Engineer: What surface does this antibody Fv cover on its target, a DNA-binding protein from Pseudomonadota?

The target sequence is MTTTNEIADKIAAEQSLTKAQAKTIVESVFKQITDAALAGAETSIPSFGKFKLKDTPEREGRNPATGATIKIAASKKLTFTPGKAVKDALNG

The starting design is VH: QVQLVQSGAEVKKPGASVKVSCKASGYGATDAVMHWVRQAPGQGLEWMGYIIMLVGITKYHQNFKDRVTMTRDTSISTAYMELSRLRSDDTAVYYCARNNDFDLDSLAFYYWGQGTTVTVSS VL: DIVMSQSPSSLSASVGDRVTITCKSSQSLYDSEVKRNHLAWYQQKPGKSPKLLIYWASDLHSGVPDRFSGSGSGTDFTLTISSLQPEDFATYYCQQDYYNITFGQGTKLEIK

Predicted complex (target, then binder):
């Protein structure tokens, strides 16, 4: 499993940055993607893929113990959808 | 708008290799999927493969995968296609072509280079 | 590979004629996720690079005259030129990008 620290350490070595500077850069990338999604914007990484927020509206469900109707709360997912070139290259 | 400018014509002997360059200029020059397509004299178009310029991931058509290498240098917005173990039937015009970087679901070729003639003769 | 078969291989026509060129694929090009067909059309003149005309089977590329239109779905596609102009005499190729890329063999459109 690759972590943000491992990504940042490699960037620091490659770009002659401190580990702290590189980590701040990596964290800022993901914060900006998240902030855009929360504002209803997509982040498109051209020819690679896009990040967006998927809304699941409030809906009705059933309490499995009692059978009663319950409300399932609205929810949000931050999703990434790869572009076709990426999907095709991975699925030889 | 994007312009693709390819390296000049090449004459090679059977068994040699050729490396064709394709320099992109303009908006979004490094944000593309770069394809290579060839056309033998009097023949149709044949797709060879692509490289995703941002990350360097490649996909090659099975007919070329043992002989082709596609690379890029993002610092100069240039893609390369190298074809090894050349045969006389590799004589063709070689095109670079790219998609629209804002359409993630289509690989249609919005931009084409001018073509590079490669002649393989003994 | 998905085989793309164009018809006819060549045709002769006069300025002002309506022309249709067909393209058949060996399997469906319909993408149910995007609800579109992975089919493009290109025009190529002698000594020149190809030029995109149509993508997604029916979407006209920017700068292409509206006398060009594309239609079809699944395995059967048509390029139509409603009133030929002198600059339309060229070779036309269809192309799939459903899986990998393959081109039709081309249709040469000549002046009568």
């Amino acid at each position: 499993m690759t972590t943000t620290n491992e990504i940042a350490d490699k960037i620091a070595a490659e770009q002659s940055l401190t580990k702290a500077q590189a980590k701040t850069i990596v964290e800022s990338v993901f914060k900006q993607i998240t902030d855009a999604a929360l504002a209803g914007a997509e982040t498109s990484i051209p020819s690679f893929g896009k990040f967006k927020l998927k809304d699941t509206p409030e809906r009705e469900g059933r309490n499995p113990a009692t059978g009663a109707t319950i409300k399932i709360a609205a929810s949000k997912k931050l999703t990434f959808t790869p572009g076709k070139a990426v999907k095709d290259a991975l699925n030889g | 708008q994007v312009q693709l400018v390819q390296s000049g014509a090449e004459v090679k002997k059977p068994g040699a290799s050729v490396k064709v360059s394709c320099k992109a200029s303009g908006y979004g020059a490094t944000d593309a999927v770069m394809h290579w397509v060839r056309q033998a004299p009097g023949q149709g178009l044949e797709w060879m493969g692509y490289i995703i310029m941002l990350v360097g991931i490649t996909k090659y058509h099975q007919n070329f995968k043992d002989r082709v290498t596609m690379t890029r240098d993002t610092s100069i917005s240039t893609a390369y296609m190298e074809l090894s173990r050349l045969r006389s039937d590799d004589t063709a015009v070689y095109y670079c072509a790219r998609n629209n970087d804002f359409d993630l679901d289509s690989l249609a070729f919005y931009y084409w280079g001018q073509g590079t003639t490669v002649t393989v003769s003994s | 590979d998905i085989v793309m078969s164009q018809s006819p291989s060549s045709l002769s026509a006069s300025v002002g004629d309506r022309v249709t060129i067909t393209c058949k694929s060996s399997q469906s090009l319909y993408d149910s996720e995007v609800k579109r067909n992975h089919l493009a059309w290109y025009q190529q003149k002698p000594g020149k690079s190809p030029k995109l005309l149509i993508y997604w089977a029916s979407d006209l590329h920017s700068g292409v005259p509206d006398r060009f239109s594309g239609s079809g779905s699944g395995t059967d596609f048509t390029l139509t030129i409603s009133s030929l102009q002198p600059e339309d005499f060229a070779t036309y190729y269809c192309q799939q990008d459903y899986y990998n890329i393959t081109f039709g063999q081309g249709t040469k459109l000549e002046i009568k």

Analyst: It covers a short loop between two strands and the neighbouring C-terminal helix. All structures and binding effects here are predicted; none is measured. Numbering is sequential along each chain, and residues without a chain label are the target's.

Heavy-chain D31 meets the loop at P46 and S47, while heavy-chain L104 lies across S47, G49, K50 and G83. Heavy-chain Y50, I52 and K59 face the helix, and the light chain gathers around the target's K84.

Engineer: Does heavy-chain D101P leave binding unchanged?

Analyst: No, predicted binding goes up. The aspartate in CDR-H3 only grazes the target loop. Proline rests against P46 and forms a backbone hydrogen bond with S47, and heavy-chain F102 also reaches P46. Proline's rigidity may hold CDR-H3 in a suitable shape. This becomes the current lead.

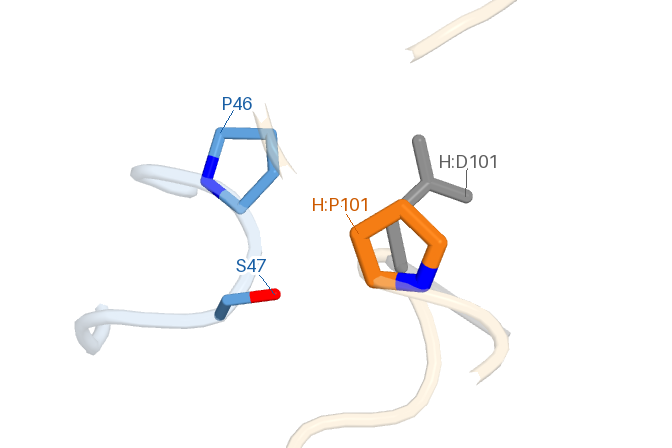
Heavy-chain D101P beside P46 and S47, with the old side chain gray, the new orange and target residues blue. Dashes in these pictures mark polar contacts in a single prediction; some don't hold up in repeat predictions, and the text doesn't count them.

Engineer: Which direction does affinity move with heavy-chain K59I + L104Q?

Analyst: Downward, in the prediction. Isoleucine keeps A89 but loses lysine's hydrogen bond and packing with D88. Glutamine adds hydrogen bonds to S44, I45 and G49 while giving up packing against S47 and G83. Burying a polar group may cost more than those bonds repay, though either replacement could be responsible.

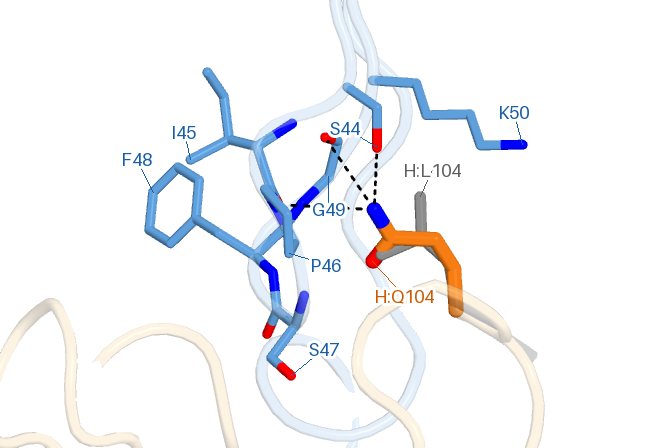
Heavy-chain L104Q beside target residues S44 through K50.

Engineer: So if I introduce heavy-chain L54R + L104I, does binding go down?

Analyst: Yes, it is predicted to drop. Arginine loses leucine's hydrophobic contact with F48, isoleucine trades S47 for P46, and light-chain D97 loses its hydrogen bond to K84. The two replacements' effects cannot be separated.

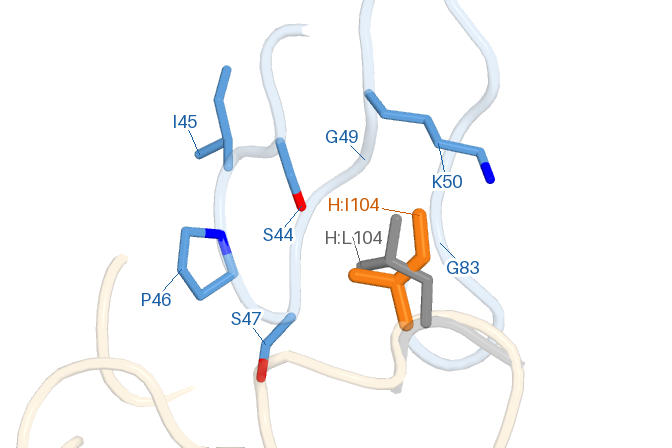
Heavy-chain L104I near P46, S47, G49, K50 and G83.

Engineer: What happens to affinity with light-chain H38W?

Analyst: Predicted affinity falls. Both rings lie against K84 from CDR-L1, but heavy-chain L104 loses contact with G83. The bulkier tryptophan may nudge the neighbouring loop.

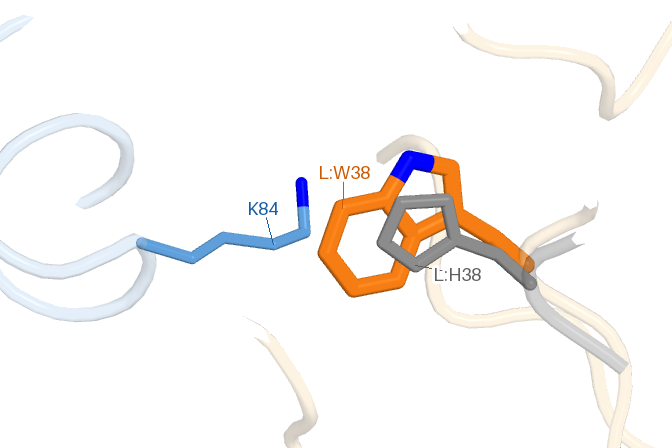
Light-chain H38W next to K84.

Engineer: Does heavy-chain Y50K leave binding unchanged?

Analyst: No, computed binding falls sharply. This CDR-H2 tyrosine packs against A85 and A89 and hydrogen-bonds to both backbones. Lysine holds only A85, and a flexible, charged chain probably covers these small alanines poorly.

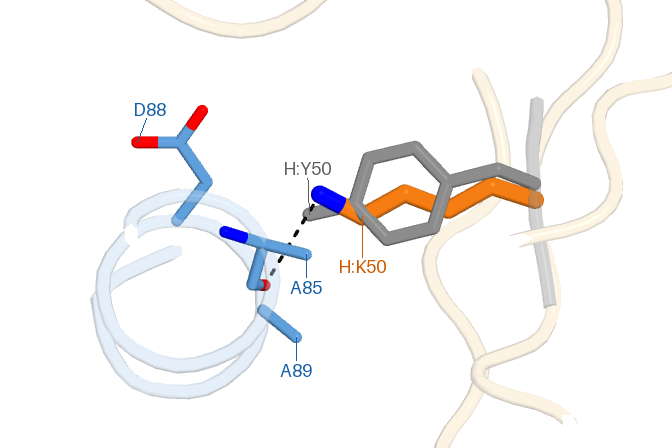
Heavy-chain Y50K with A85, D88 and A89.

Engineer: Which way does affinity move with heavy-chain Y50M?

Analyst: Downward, as modelled. Methionine touches both alanines but hydrogen-bonds to neither. The loss is milder than with lysine, suggesting that tyrosine's packing and its hydroxyl both contribute.

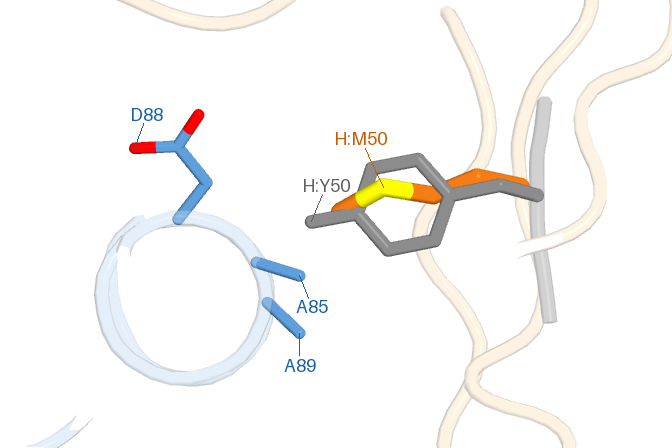
Heavy-chain Y50M with A85, D88 and A89.

Engineer: If I introduce heavy-chain Y50R + F102I, does binding go down?

Analyst: Yes, the predicted drop is large. Arginine retains only the hydrogen bond to A85, and isoleucine loses phenylalanine's contact with P46. Aromatic packing disappears from helix and loop together, which may explain the size.

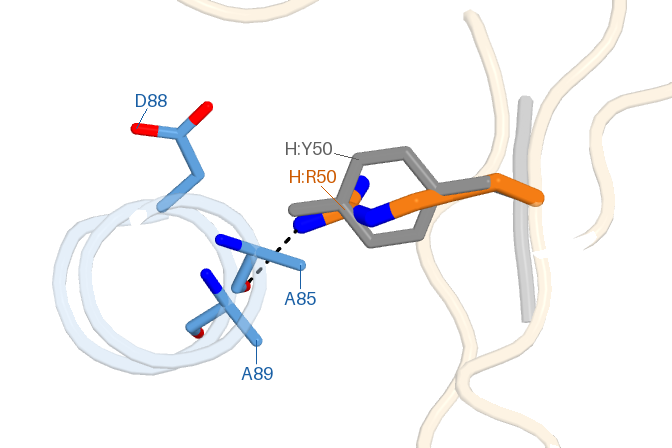
Heavy-chain Y50R with A85, D88 and A89.

Engineer: What happens to affinity with heavy-chain D105G?

Analyst: Computed affinity holds steady. Aspartate and glycine both merely brush K84, so this CDR-H3 charge seems to add little. The current lead still carries only heavy-chain D101P.

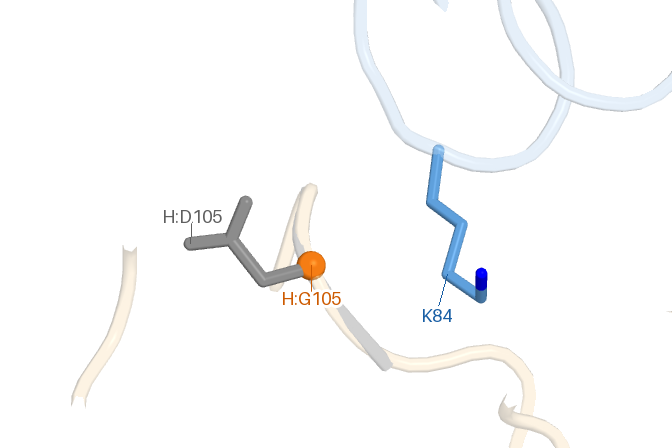
Heavy-chain D105G near K84.

Engineer: Does heavy-chain D31E + K59N leave binding unchanged?

Analyst: No, modelled binding goes up. Glutamate in CDR-H1 keeps the same contacts with P46 and S47. Asparagine keeps A89 but releases D88, while light-chain Y99 settles against D88 and N91, and heavy-chain L104 gains P46. This variant alone cannot say which replacement helps. Both enter the current lead.

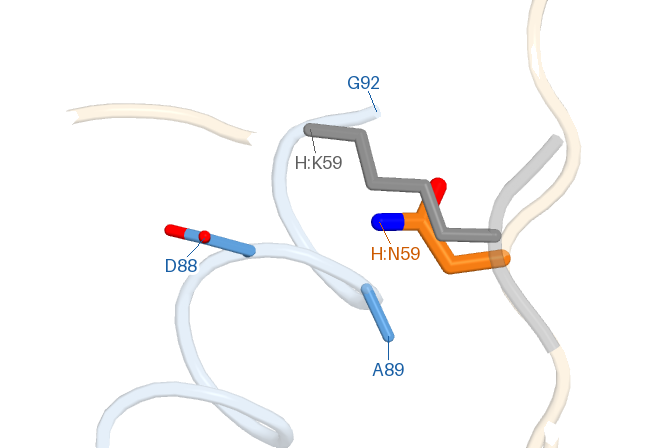
Heavy-chain K59N with D88, A89 and G92.

Engineer: Which direction does affinity move with heavy-chain I57L + N59K?

Analyst: Nowhere; the prediction stays put. Isoleucine hardly reaches A89, whereas leucine meets V86, A89 and L90. Lysine regains D88, but light-chain Y99 lets go of D88 and N91. Gains and losses may cancel, and neither replacement is kept.

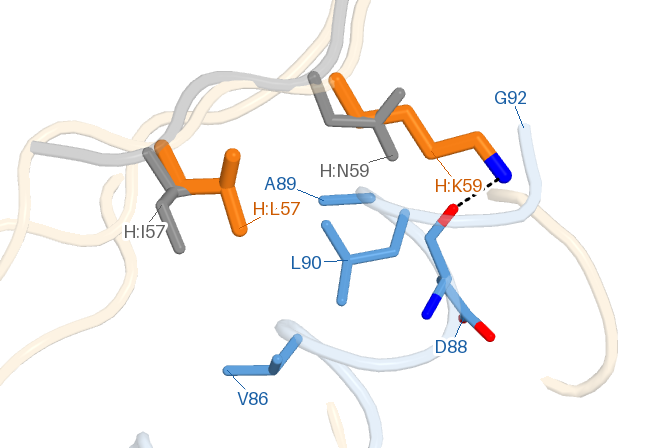
Heavy-chain I57L + N59K with V86, D88, A89 and L90.

Engineer: So if I introduce heavy-chain I52F, does binding go down?

Analyst: Yes, predicted binding drops steeply. Isoleucine fits against A85 and V86. Phenylalanine keeps V86 but leaves A85 for S47 and F48, and heavy-chain L104 loses G83. The ring is probably too large for this spot between helix and loop.

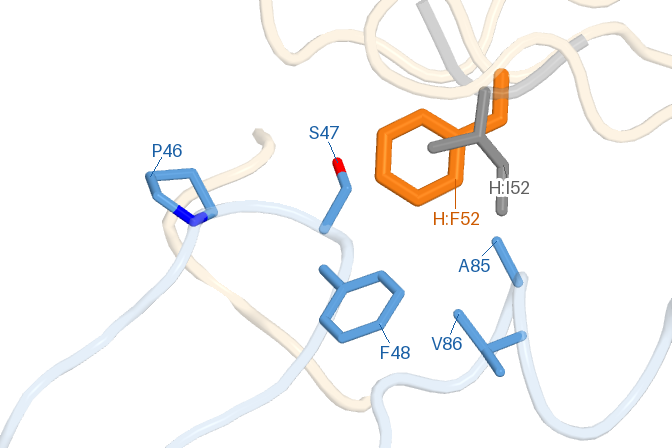
Heavy-chain I52F among S47, F48, A85 and V86.

Engineer: What happens with heavy-chain N59K + light-chain Y99K?

Analyst: Expected affinity holds steady. The heavy-chain lysine recovers D88, while the light-chain lysine in CDR-L3 gives up tyrosine's contacts with D88, N91 and G92. Those contacts appear dispensable in this pairing. The current lead stands.

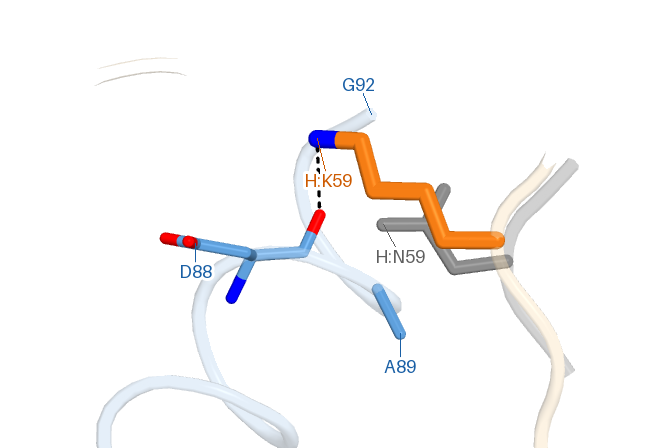
Heavy-chain N59K with D88, A89 and G92.

Engineer: Does heavy-chain N59K alone leave binding unchanged?

Analyst: Yes, predicted binding is about the same, so asparagine stays. Lysine hydrogen-bonds to the D88 backbone as light-chain Y99 loses D88 and N91. This neutral reversal suggests that heavy-chain D31E supplies the earlier gain, though its unchanged contacts do not explain how.

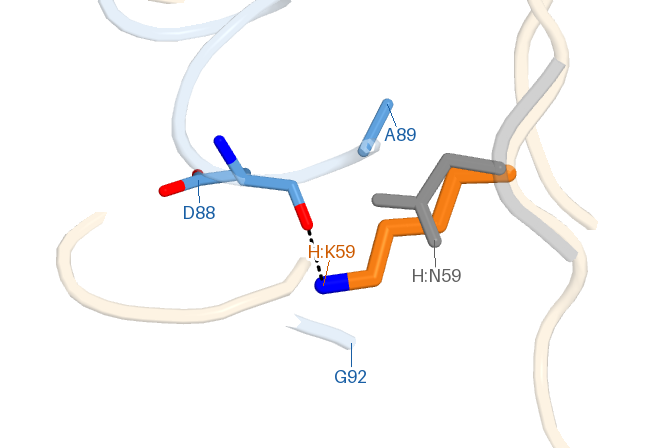
Heavy-chain N59K beside D88, A89 and G92.

Engineer: Which way does affinity move with heavy-chain P101L?

Analyst: Downward, by prediction. Leucine touches P46, but the backbone hydrogen bond with S47 goes, and heavy-chain F102 and L104 both lose the target's P46. Like aspartate, leucine apparently cannot shape the loop as proline does.

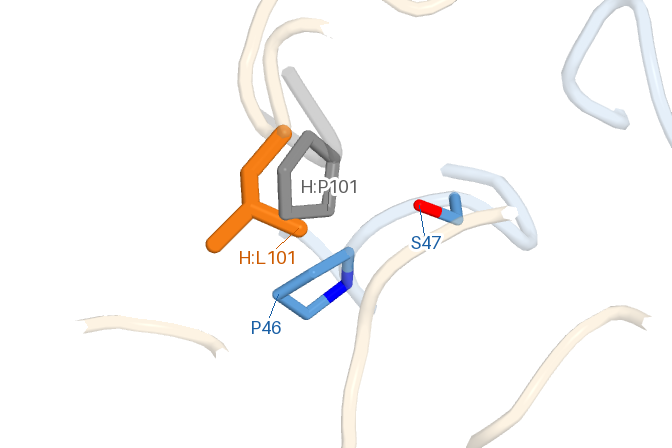
Heavy-chain P101L beside P46 and S47.

Engineer: If I introduce heavy-chain I57L + light-chain Y99K, does binding go down?

Analyst: No, it is predicted to go up. Leucine turns a glancing contact into hydrophobic packing against V86 and A89. Of tyrosine's contacts, lysine keeps only a hydrogen bond to the N91 backbone, and heavy-chain N99 gains one to S47. Each replacement is neutral when paired with heavy-chain N59K, so neither earns sole credit. Both join the current lead.

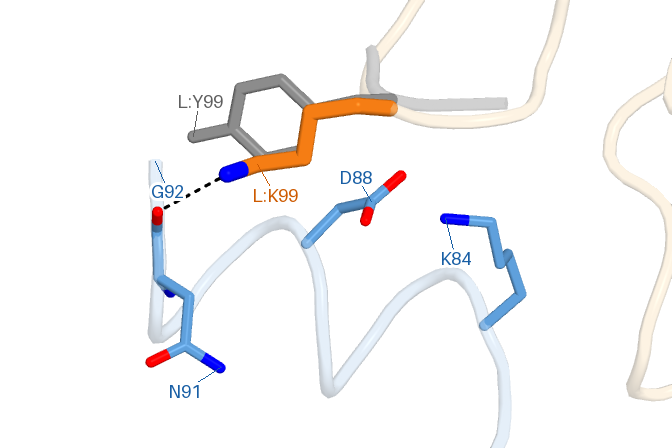
Light-chain Y99K with K84, D88, N91 and G92.

Engineer: What happens with heavy-chain T58I + light-chain K99H?

Analyst: Modelled affinity holds steady, and the pair is not kept. Threonine and isoleucine both just skim A89. Histidine loses the hydrogen bond to N91, suggesting that bond is worth little.

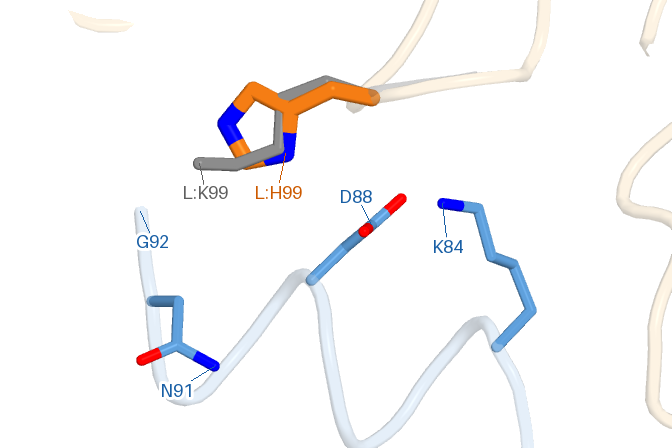
Light-chain K99H with K84, D88, N91 and G92.

Engineer: Does heavy-chain Y50I + N99D leave binding unchanged?

Analyst: No, computed binding falls a long way. Isoleucine scarcely reaches A85 and makes neither of tyrosine's hydrogen bonds. Aspartate loses asparagine's bond to S47, and heavy-chain E31 comes away from P46 and S47. Losing tyrosine is a likely cause, but aspartate may contribute.

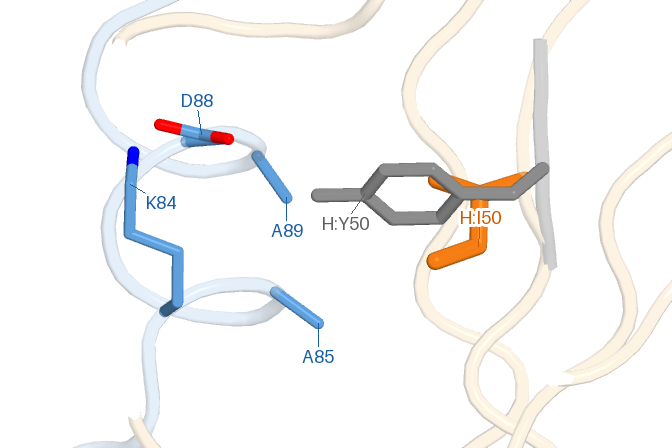
Heavy-chain Y50I with K84, A85, D88 and A89.

Engineer: Which direction does affinity move with heavy-chain E31Q + D105E?

Analyst: Predicted affinity stays put, as does the current lead. Glutamine preserves the contacts with P46 and S47. The longer glutamate in CDR-H3 reaches K87 for a salt bridge, perhaps offset by heavy-chain N99 losing its bond to S47.

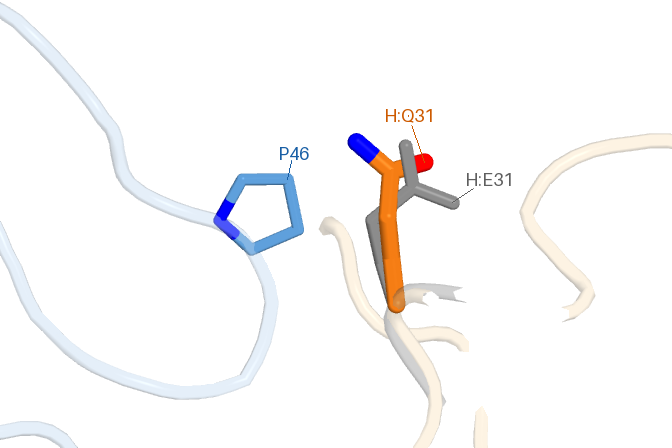
Heavy-chain E31Q next to P46.

Engineer: Which design ranks highest overall?

Analyst: The one carrying heavy-chain D31E + I57L + K59N + D101P and light-chain Y99K. It is predicted to bind far better than the start, with a confidently modelled interface.

Its sequence is VH: QVQLVQSGAEVKKPGASVKVSCKASGYGATEAVMHWVRQAPGQGLEWMGYIIMLVGLTNYHQNFKDRVTMTRDTSISTAYMELSRLRSDDTAVYYCARNNPFDLDSLAFYYWGQGTTVTVSS VL: DIVMSQSPSSLSASVGDRVTITCKSSQSLYDSEVKRNHLAWYQQKPGKSPKLLIYWASDLHSGVPDRFSGSGSGTDFTLTISSLQPEDFATYYCQQDYKNITFGQGTKLEIK

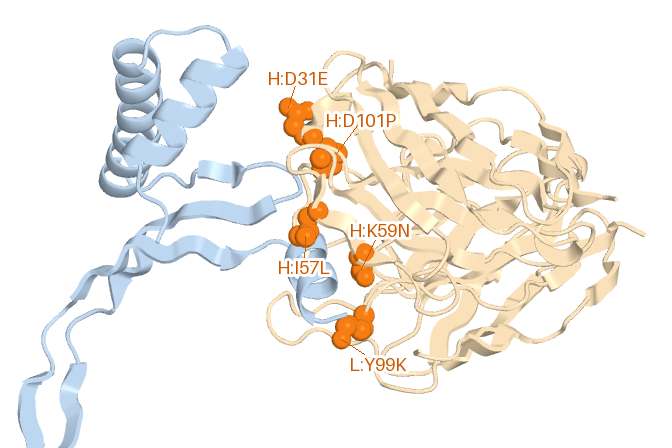
The final complex, target pale blue and binder pale orange, with side chains that differ from the start as orange spheres.

Engineer: What does this target want from a binder?

Analyst: Against the helix, the predictions favor tyrosine at heavy-chain 50, for packing plus hydrogen bonds to the target backbone, and a compact hydrophobic side chain such as isoleucine at heavy-chain 52. Against P46 and S47, they favor proline at heavy-chain 101 and probably glutamate or glutamine at heavy-chain 31. Leucines at heavy-chain 54, 57 and 104 and phenylalanine at heavy-chain 102 have support only from paired replacements.

Heavy-chain 58, 59 and 105 and light-chain 99 look more tolerant. The predictions argue against replacing the tyrosine or proline anchors, and against putting larger rings at heavy-chain 52 or light-chain 38.